# Editing an antibody Fv against SUS1

The target is transcription and mRNA export factor SUS1 from Tremellomycetes.

Target sequence: MSQTTTPDEATLNAIRQRLMETGDWERIQKLLRAHLEESGWVDDLKDLAKERARAQEMPNLEALVKEISENAAGMVNESVRRDVTVEIESVLDREVDQA

Starting Fv, with heavy (HC) and light (LC) chains each numbered sequentially: VH: EVQLVESGGGLVQPGGSLRLSCAASEFTISDYSMSWVRQAPGKGLEWVSVIYIGGTTYYADSVKGRFTISRDSSKNTLYLQMNSLRAEDTAVYYCARLGKYYSFDYWGQGTLVTVSS VL: DIQMTQPPSPLFASVGDRVTITCRASQSISNRLAWYQQKPGKAPKLLIYKASTLDSGVPSRFSGSGSETEFTLTISSLQPDDFATYYCQQSYTTPTTFGQGTKVEIK

Co-folded model of the target and the binder:
């Protein structure tokens, strides 16, 4: 696969649909969920939310959700990123070759 | 109850090879990250290798290039292939499952590997 | 690699004593610290993960505290079953590493 620009939305949707049809989408989601739980990501997010809610003088759910959402991706352990990325690349290489 | 049972340890000459097995029961081995941890006689614990849930592997510098961690989901078994063994590889080898926060929540009983001439 | 340092062994104590074992990391590991108990001829047993969370079935006399680089395992009232070697483990980064162990022996 050559280095190319970001695929358009129609291409991404077609790939997602194909992955759903083969069962790879569900498998990747299960892998990601299990890894995130094992690494402590889920429990860390819960702890952060509790900490920030208690630190607010006046509760603001919208601000809390925004802060948690902005931090969530950065809290992912590097082993999760590497392991899941390798699996995604493997699946995408197979599906692109078949297309 | 979760159980991990190691086997395949024994006496081997330097430069030799050995394959350790760890049979898992009451859980599916590919649903968890798994590690080998060793303990030289009278010494502390030393991490050897991990295979993460997605299949990515990592090794301690002391064994890199000589040891290979793998698993066989059909047999629900973890393996450690040990090549080019050295005297300093002499240890009890434990199979361990990674739980929350990458702690080792279940351990096998260990299998002794002795490397001597 | 992150080095984990525990106090010299052995640590002598009597039944009923409050025992404190420390563990120091060479750099910050957040709360990614676990404690294990090991008795001679047996595999290690997980006591505490996330620095302070007791694993299921672990007696409440065990507690953990600390964060970043300094961590403590405390046994509030030492029991005969608690004479063992205790290891800390960082799981912040690969490779995961253990302290050298602290053996708690009868005084």
């Amino acid at each position: 696969m050559s280095q190319t620009t970001t695929p358009d939305e129609a291409t991404l949707n077609a790939i997602r649909q194909r992955l759903m049809e083969t069962g790879d989408w569900e498998r990747i989601q299960k892998l990601l969920r299990a890894h995130l739980e094992e690494s402590g990501w889920v429990d860390d997010l819960k702890d952060l939310a509790k900490e920030r809610a208690r630190a607010q003088e006046m509760p603001n759910l919208e601000a809390l959700v925004k802060e948690i959402s902005e931090n969530a991706a950065g809290m992912v352990n590097e082993s999760v990123r590497r392991d899941v990325t390798v699996e995604i690349e493997s699946v995408l290489d197979r599906e692109v070759d078949q297309a | 109850e979760v159980q991990l049972v190691e086997s395949g340890g024994g006496l081997v000459q330097p430069g030799g090879s050995l394959r350790l097995s760890c049979a898992a029961s009451e859980f599916t081995i590919s649903d968890y990250s798994m590690s080998w941890v060793r303990q030289a006689p009278g010494k502390g614990l030393e991490w050897v290798s991990v295979i993460y849930i997605g299949g990515t592997t990592y090794y301690a510098d002391s064994v890199k290039g000589r040891f290979t961690i793998s698993r066989d989901s059909s047999k629900n078994t973890l393996y450690l292939q040990m090549n080019s063994l050295r005297a300093e590889d002499t240890a009890v080898y434990y199979c361990a499952r990674l739980g929350k926060y990458y702690s080792f929540d279940y351990w096998g009983q260990g299998t002794l590997v002795t490397v001597s001439s | 690699d992150i080095q984990m340092t525990q106090p010299p062994s052995p640590l002598f104590a009597s039944v009923g004593d409050r025992v404190t074992i420390t563990c120091r990391a060479s750099q910050s590991i957040s709360n990614r610290l676990a404690w294990y108990q090991q008795k001679p001829g047996k595999a290690p047993k997980l006591l505490i993960y996330k620095a302070s969370t007791l694993d299921s079935g672990v007696p409440s006399r065990f507690s953990g505290s600390g964060s970043e680089t300094e961590f403590t395992l405390t046994i509030s009232s030492l029991q005969p079953d608690d004479f063992a070697t205790y290891y800390c483990q960082q799981s912040y980064t690969t490779p995961t590493t253990f302290g050298q162990g602290t053996k708690v022996e009868i005084k």

All structures and binding outcomes described here are computational predictions rather than measurements.

## Candidate 1

The edits are I to L at HC position 53 and Y to N at LC position 92. HC I53 rests against target L31, A34 and E38, while LC Y92 grazes target N77. The candidate scores above the starting Fv and becomes the working design. HC L53 touches only target A34, and LC N92 remains marginal. These contacts do not explain the gain, and neither edit can be credited alone.

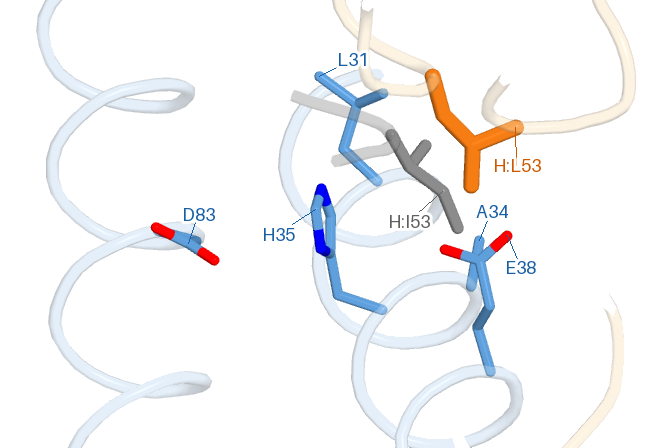
I (gray) to L (orange) at HC position 53, with target L31, A34, H35 and E38 in blue. The close-ups each come from a single predicted structure, whose polar contacts are dashed; a bond that most other predictions lack is treated as absent in the text.

## Candidate 2

This candidate combines Y to R at HC position 58 with Y to L at HC position 102. HC Y58 brushes target R82; HC Y102 hydrogen-bonds to target H35 and the E38 backbone, and lies against E38 and S39. The predicted effect is negative, and both edits are dropped. In a shifted pose, HC R58 forms a salt bridge with target E38, and HC L102 contacts target S39 and G40. Losing the HC Y102 hydrogen bonds may outweigh the new bridge.

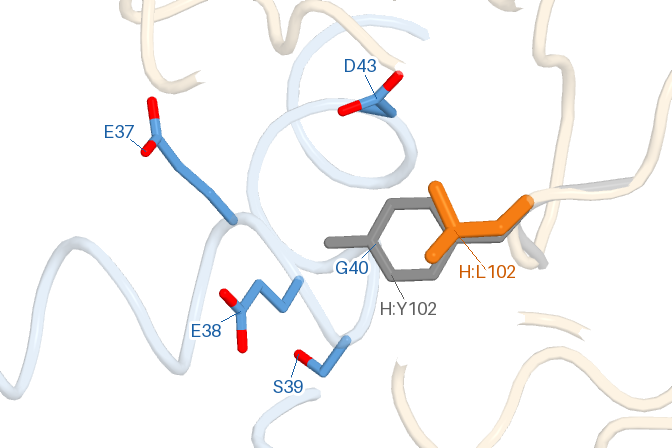
Y to L at HC position 102, with the old binder overlaid on the new pose, near target E38, S39 and G40.

## Candidate 3

The edit is S to R at HC position 33, where serine hydrogen-bonds to target E38. The candidate is expected to be a much weaker binder and is set aside. No reliable pose emerges. Although its charge complements glutamate, arginine is probably too large here.

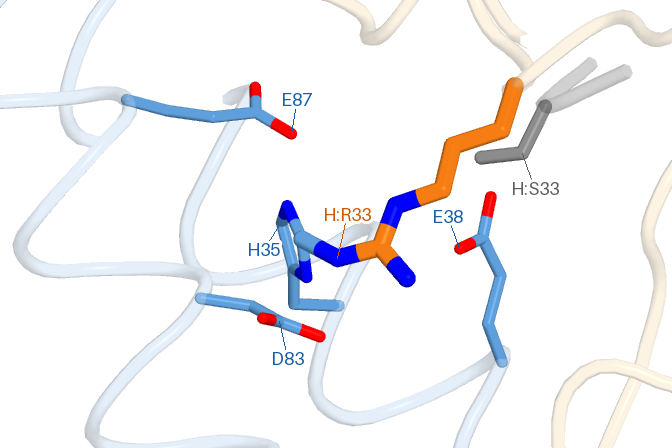
S to R at HC position 33, with target H35, E38, D83 and E87.

## Candidate 4

N to G at LC position 92 removes a side chain that scarcely reaches target N77. The edit is predicted to be neutral and is not retained. Glycine makes a backbone hydrogen bond to target N77, apparently with little net benefit.

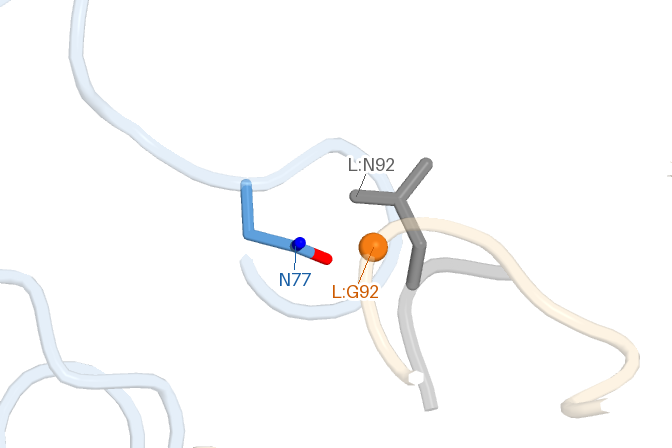
N to G at LC position 92, beside target N77.

## Candidate 5

L to Y at HC position 53 accompanies Y to S at HC position 101. HC L53 contacts target A34. HC Y101 lies across target G40, D43 and D44, hydrogen-bonding to D44 and the E38 and G40 backbones. The candidate scores far below the working design, which stands. The Fv cannot be placed with confidence, so crowding at HC 53 and lost packing at HC 101 are only possible causes.

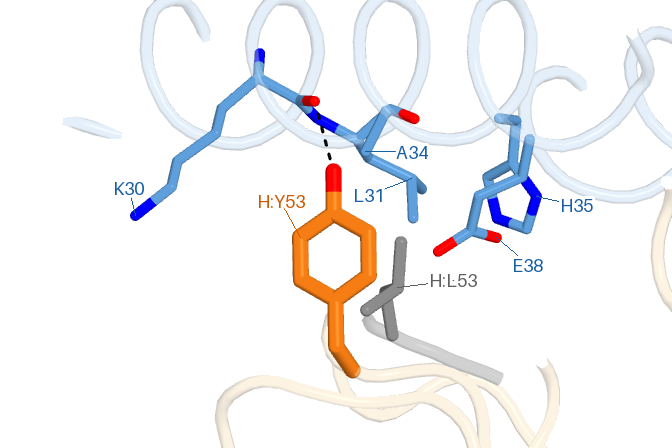
L to Y at HC position 53, with target L31, A34, H35 and E38.

## Candidate 6

The edit is T to E at LC position 94, where threonine has no consistent target contact. The modelled interface improves, and the edit is carried forward. LC E94 forms a salt bridge with target R82, while HC Y101 and LC N31 gain hydrogen bonds to target D44. The likely benefit is pairing a basic residue on an otherwise largely acidic surface.

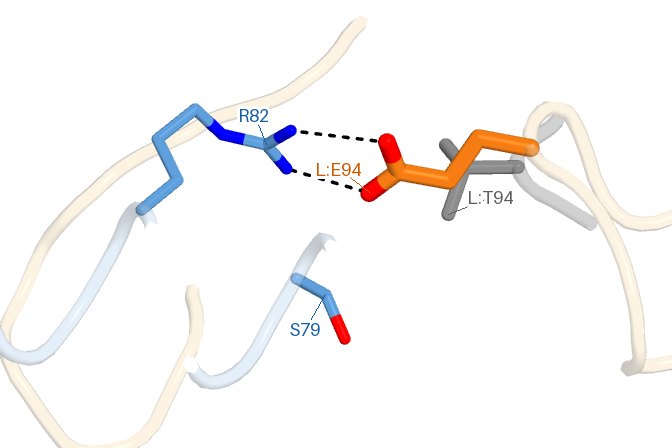
T to E at LC position 94, with the old binder overlaid on the new pose, near target S79 and R82.

## Candidate 7

Y to D at HC position 52 replaces a ring that sits against target H35, S79 and D83. The edit is predicted to be deleterious and is discarded. HC D52 lies close to target D83, and backbone hydrogen bonds disappear from HC G54 and G55 to target D83 and from HC S33 to target E38. Charge repulsion and lost packing probably both contribute.

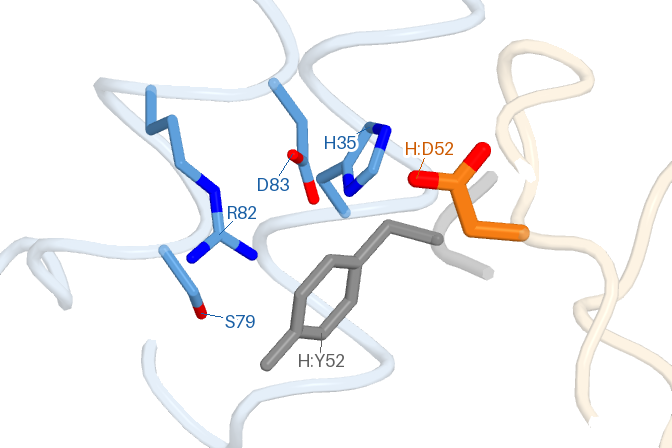
Y to D at HC position 52, with target H35, S79, R82 and D83.

## Candidate 8

The edits are S to A at HC position 33 and T to S at HC position 56. Through backbone and side chain, HC S33 hydrogen-bonds to target E38, and HC T56 to target D83; the threonine also touches target V86. The candidate scores below the working design and is not kept. HC S56 preserves the threonine's contacts, but HC A33 hardly reaches target E38, and HC Y102 loses its backbone bond to that residue. The missing hydroxyl at HC 33 is the likelier cause, though it is not tested alone.

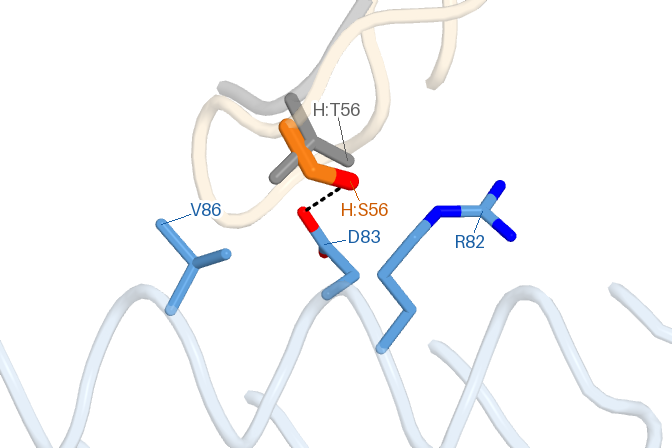
T to S at HC position 56, with target R82, D83 and V86.

## Candidate 9

Here L to Y at HC position 53 is made alone. In the working design, leucine nestles against target A34, H35 and E38. The modelled interface deteriorates sharply, so leucine stays. Of these contacts, tyrosine keeps only A34, and HC S33 and G54 lose backbone bonds to target E38 and D83, respectively. The ring seems too bulky against this helix, which could also account for candidate 5.

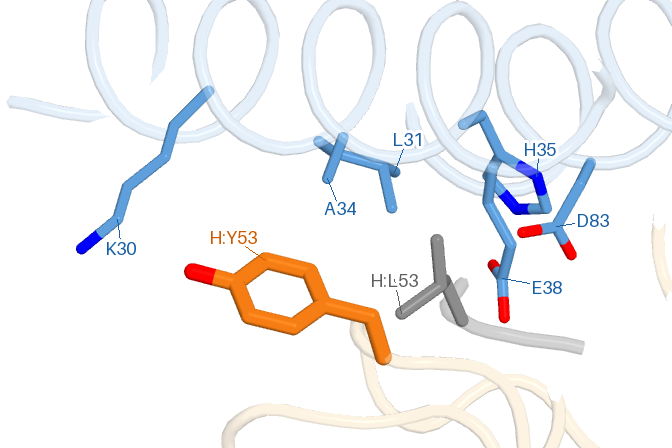
L to Y at HC position 53, with target A34, H35, E38 and D83.

## Candidate 10

Y to D at HC position 101 is paired with N to L at LC position 92. HC Y101 engages target E38, G40, D43 and D44, while LC N92 skims target N77. The predicted effect is strongly negative, and neither edit is kept. HC D101 retains only the backbone bond to target E38, and LC L92 stays peripheral. Placing a carboxylate near target D43 and D44 is a plausible cause.

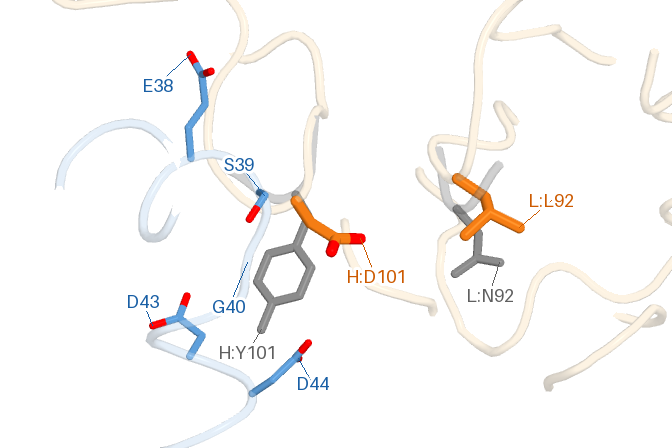
Y to D at HC position 101 and N to L at LC position 92, with target E38, G40, D43 and D44.

## Candidate 11

The edits are K to P at HC position 100 and Y to N at HC position 101. The lysine forms a salt bridge with target D43, and the tyrosine covers target G40, D43 and D44. The candidate scores about level with the working design, which is unchanged. HC P100 grazes target E38, and HC N101 keeps only the backbone bond to it. The contacts do not explain this tolerance, but it suggests that losing the ring is not the whole explanation for candidate 10.

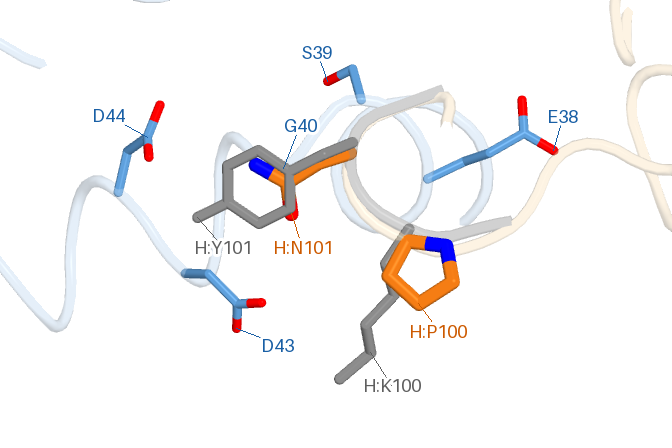
K to P at HC position 100 and Y to N at HC position 101, with target E38, G40, D43 and D44.

## Candidate 12

R to K at LC position 32 alters a residue that pairs with target D44 and hydrogen-bonds to the target S39 backbone. The predicted effect is negligible, and arginine stays. Lysine loses the hydrogen bond but keeps the salt bridge, suggesting that either positive side chain serves.

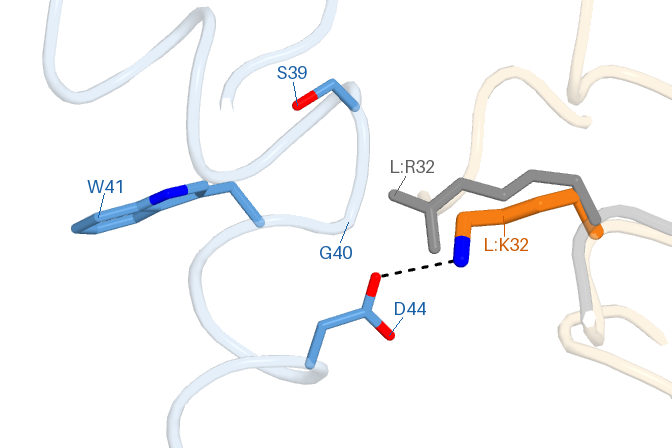
R to K at LC position 32, with target S39, G40, W41 and D44.

## Candidate 13

S to F at HC position 33 comes with K to Y at HC position 100. The serine hydrogen-bonds to target E38, and the lysine pairs with target D43. This candidate is expected to be a weaker binder and is dropped. HC F33 presses against target A34, H35 and E38, while HC Y100 only brushes target E37 and E38. HC L53 loses its packing against target A34 and H35, so the phenylalanine may displace it while also sacrificing the serine's bonds.

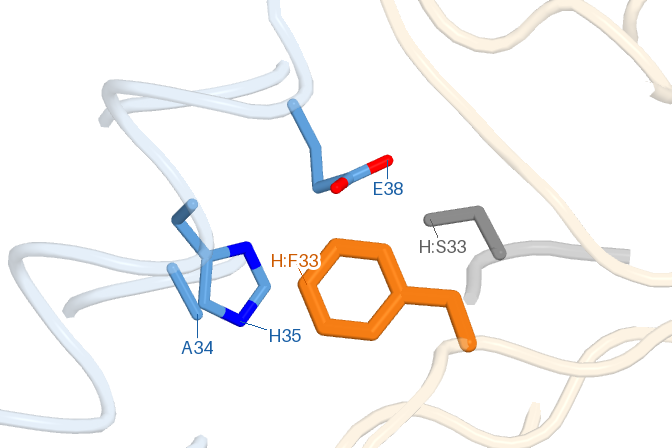
S to F at HC position 33, with target A34, H35 and E38.

## Candidate 14

The edit is Y to K at HC position 52, whose ring contacts target H35, S79 and D83. It is predicted to be beneficial and enters the working design. HC K52 forms a salt bridge with target D83, despite lying near the positive target R82. HC Y58 now engages target R82, and the HC G54 backbone switches from target D83 to E87, although HC S33 and G55 lose backbone bonds. Together with candidate 7, this suggests that complementing the charge of target D83 matters most here.

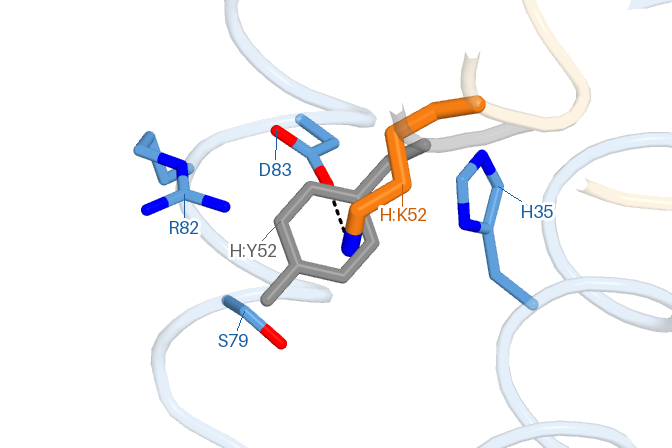
Y to K at HC position 52, with target H35, S79, R82 and D83.

## Candidate 15

G to A at HC position 99 adds a methyl group where glycine lightly touches target E38. The modelled interface is about as good as before, and the edit is not adopted. Alanine is equally marginal, and a new salt bridge from HC K100 to target E37 brings no evident gain.

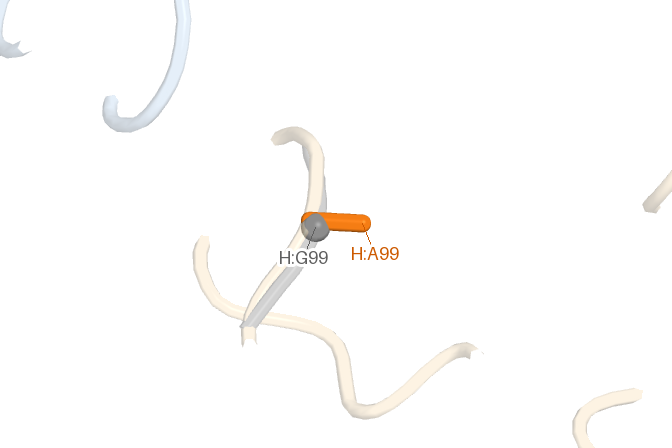
G to A at HC position 99, with no target residue near enough to show.

## Final design and target preferences

Candidate 14 is the best overall and is expected to be a much stronger binder than the starting Fv. It carries Y to K at HC position 52, I to L at HC position 53, Y to N at LC position 92 and T to E at LC position 94.

Final sequence: VH: EVQLVESGGGLVQPGGSLRLSCAASEFTISDYSMSWVRQAPGKGLEWVSVIKLGGTTYYADSVKGRFTISRDSSKNTLYLQMNSLRAEDTAVYYCARLGKYYSFDYWGQGTLVTVSS VL: DIQMTQPPSPLFASVGDRVTITCRASQSISNRLAWYQQKPGKAPKLLIYKASTLDSGVPSRFSGSGSETEFTLTISSLQPDDFATYYCQQSNTEPTTFGQGTKVEIK

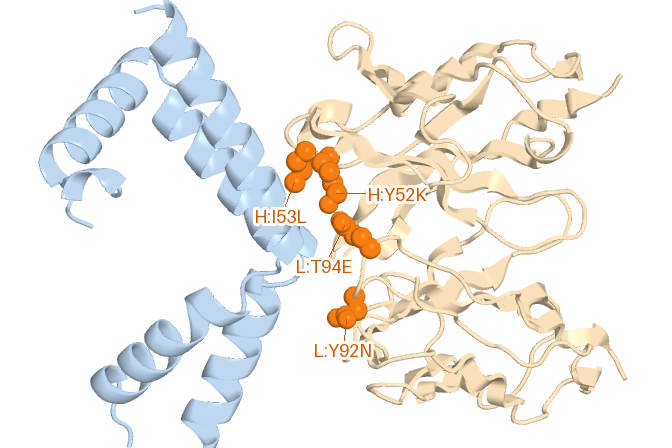
The final complex, with the target pale blue, the binder pale orange and side chains that differ from the start as orange spheres.

The predictions favor matching charges across this mostly acidic, helical surface: lysine at HC 52 for target D83, and glutamate at LC 94 for target R82. Arginine or lysine at LC 32 pairs with target D44. LC K50 and HC K100 pair with target D47 and D43, though the former is untested and the latter appears replaceable.

Around target E38, they favor a small hydrogen-bonding serine at HC 33, leucine at HC 53, and backbone bonds from HC 101 and 102. Tyrosines at HC 58 and 102 appear worth keeping, although they are only tested together. HC 101 accepts tyrosine or, alongside HC P100, asparagine.

The predictions argue against bulky residues at HC 33, tyrosine at HC 53, and negative charge at HC 52 and probably HC 101.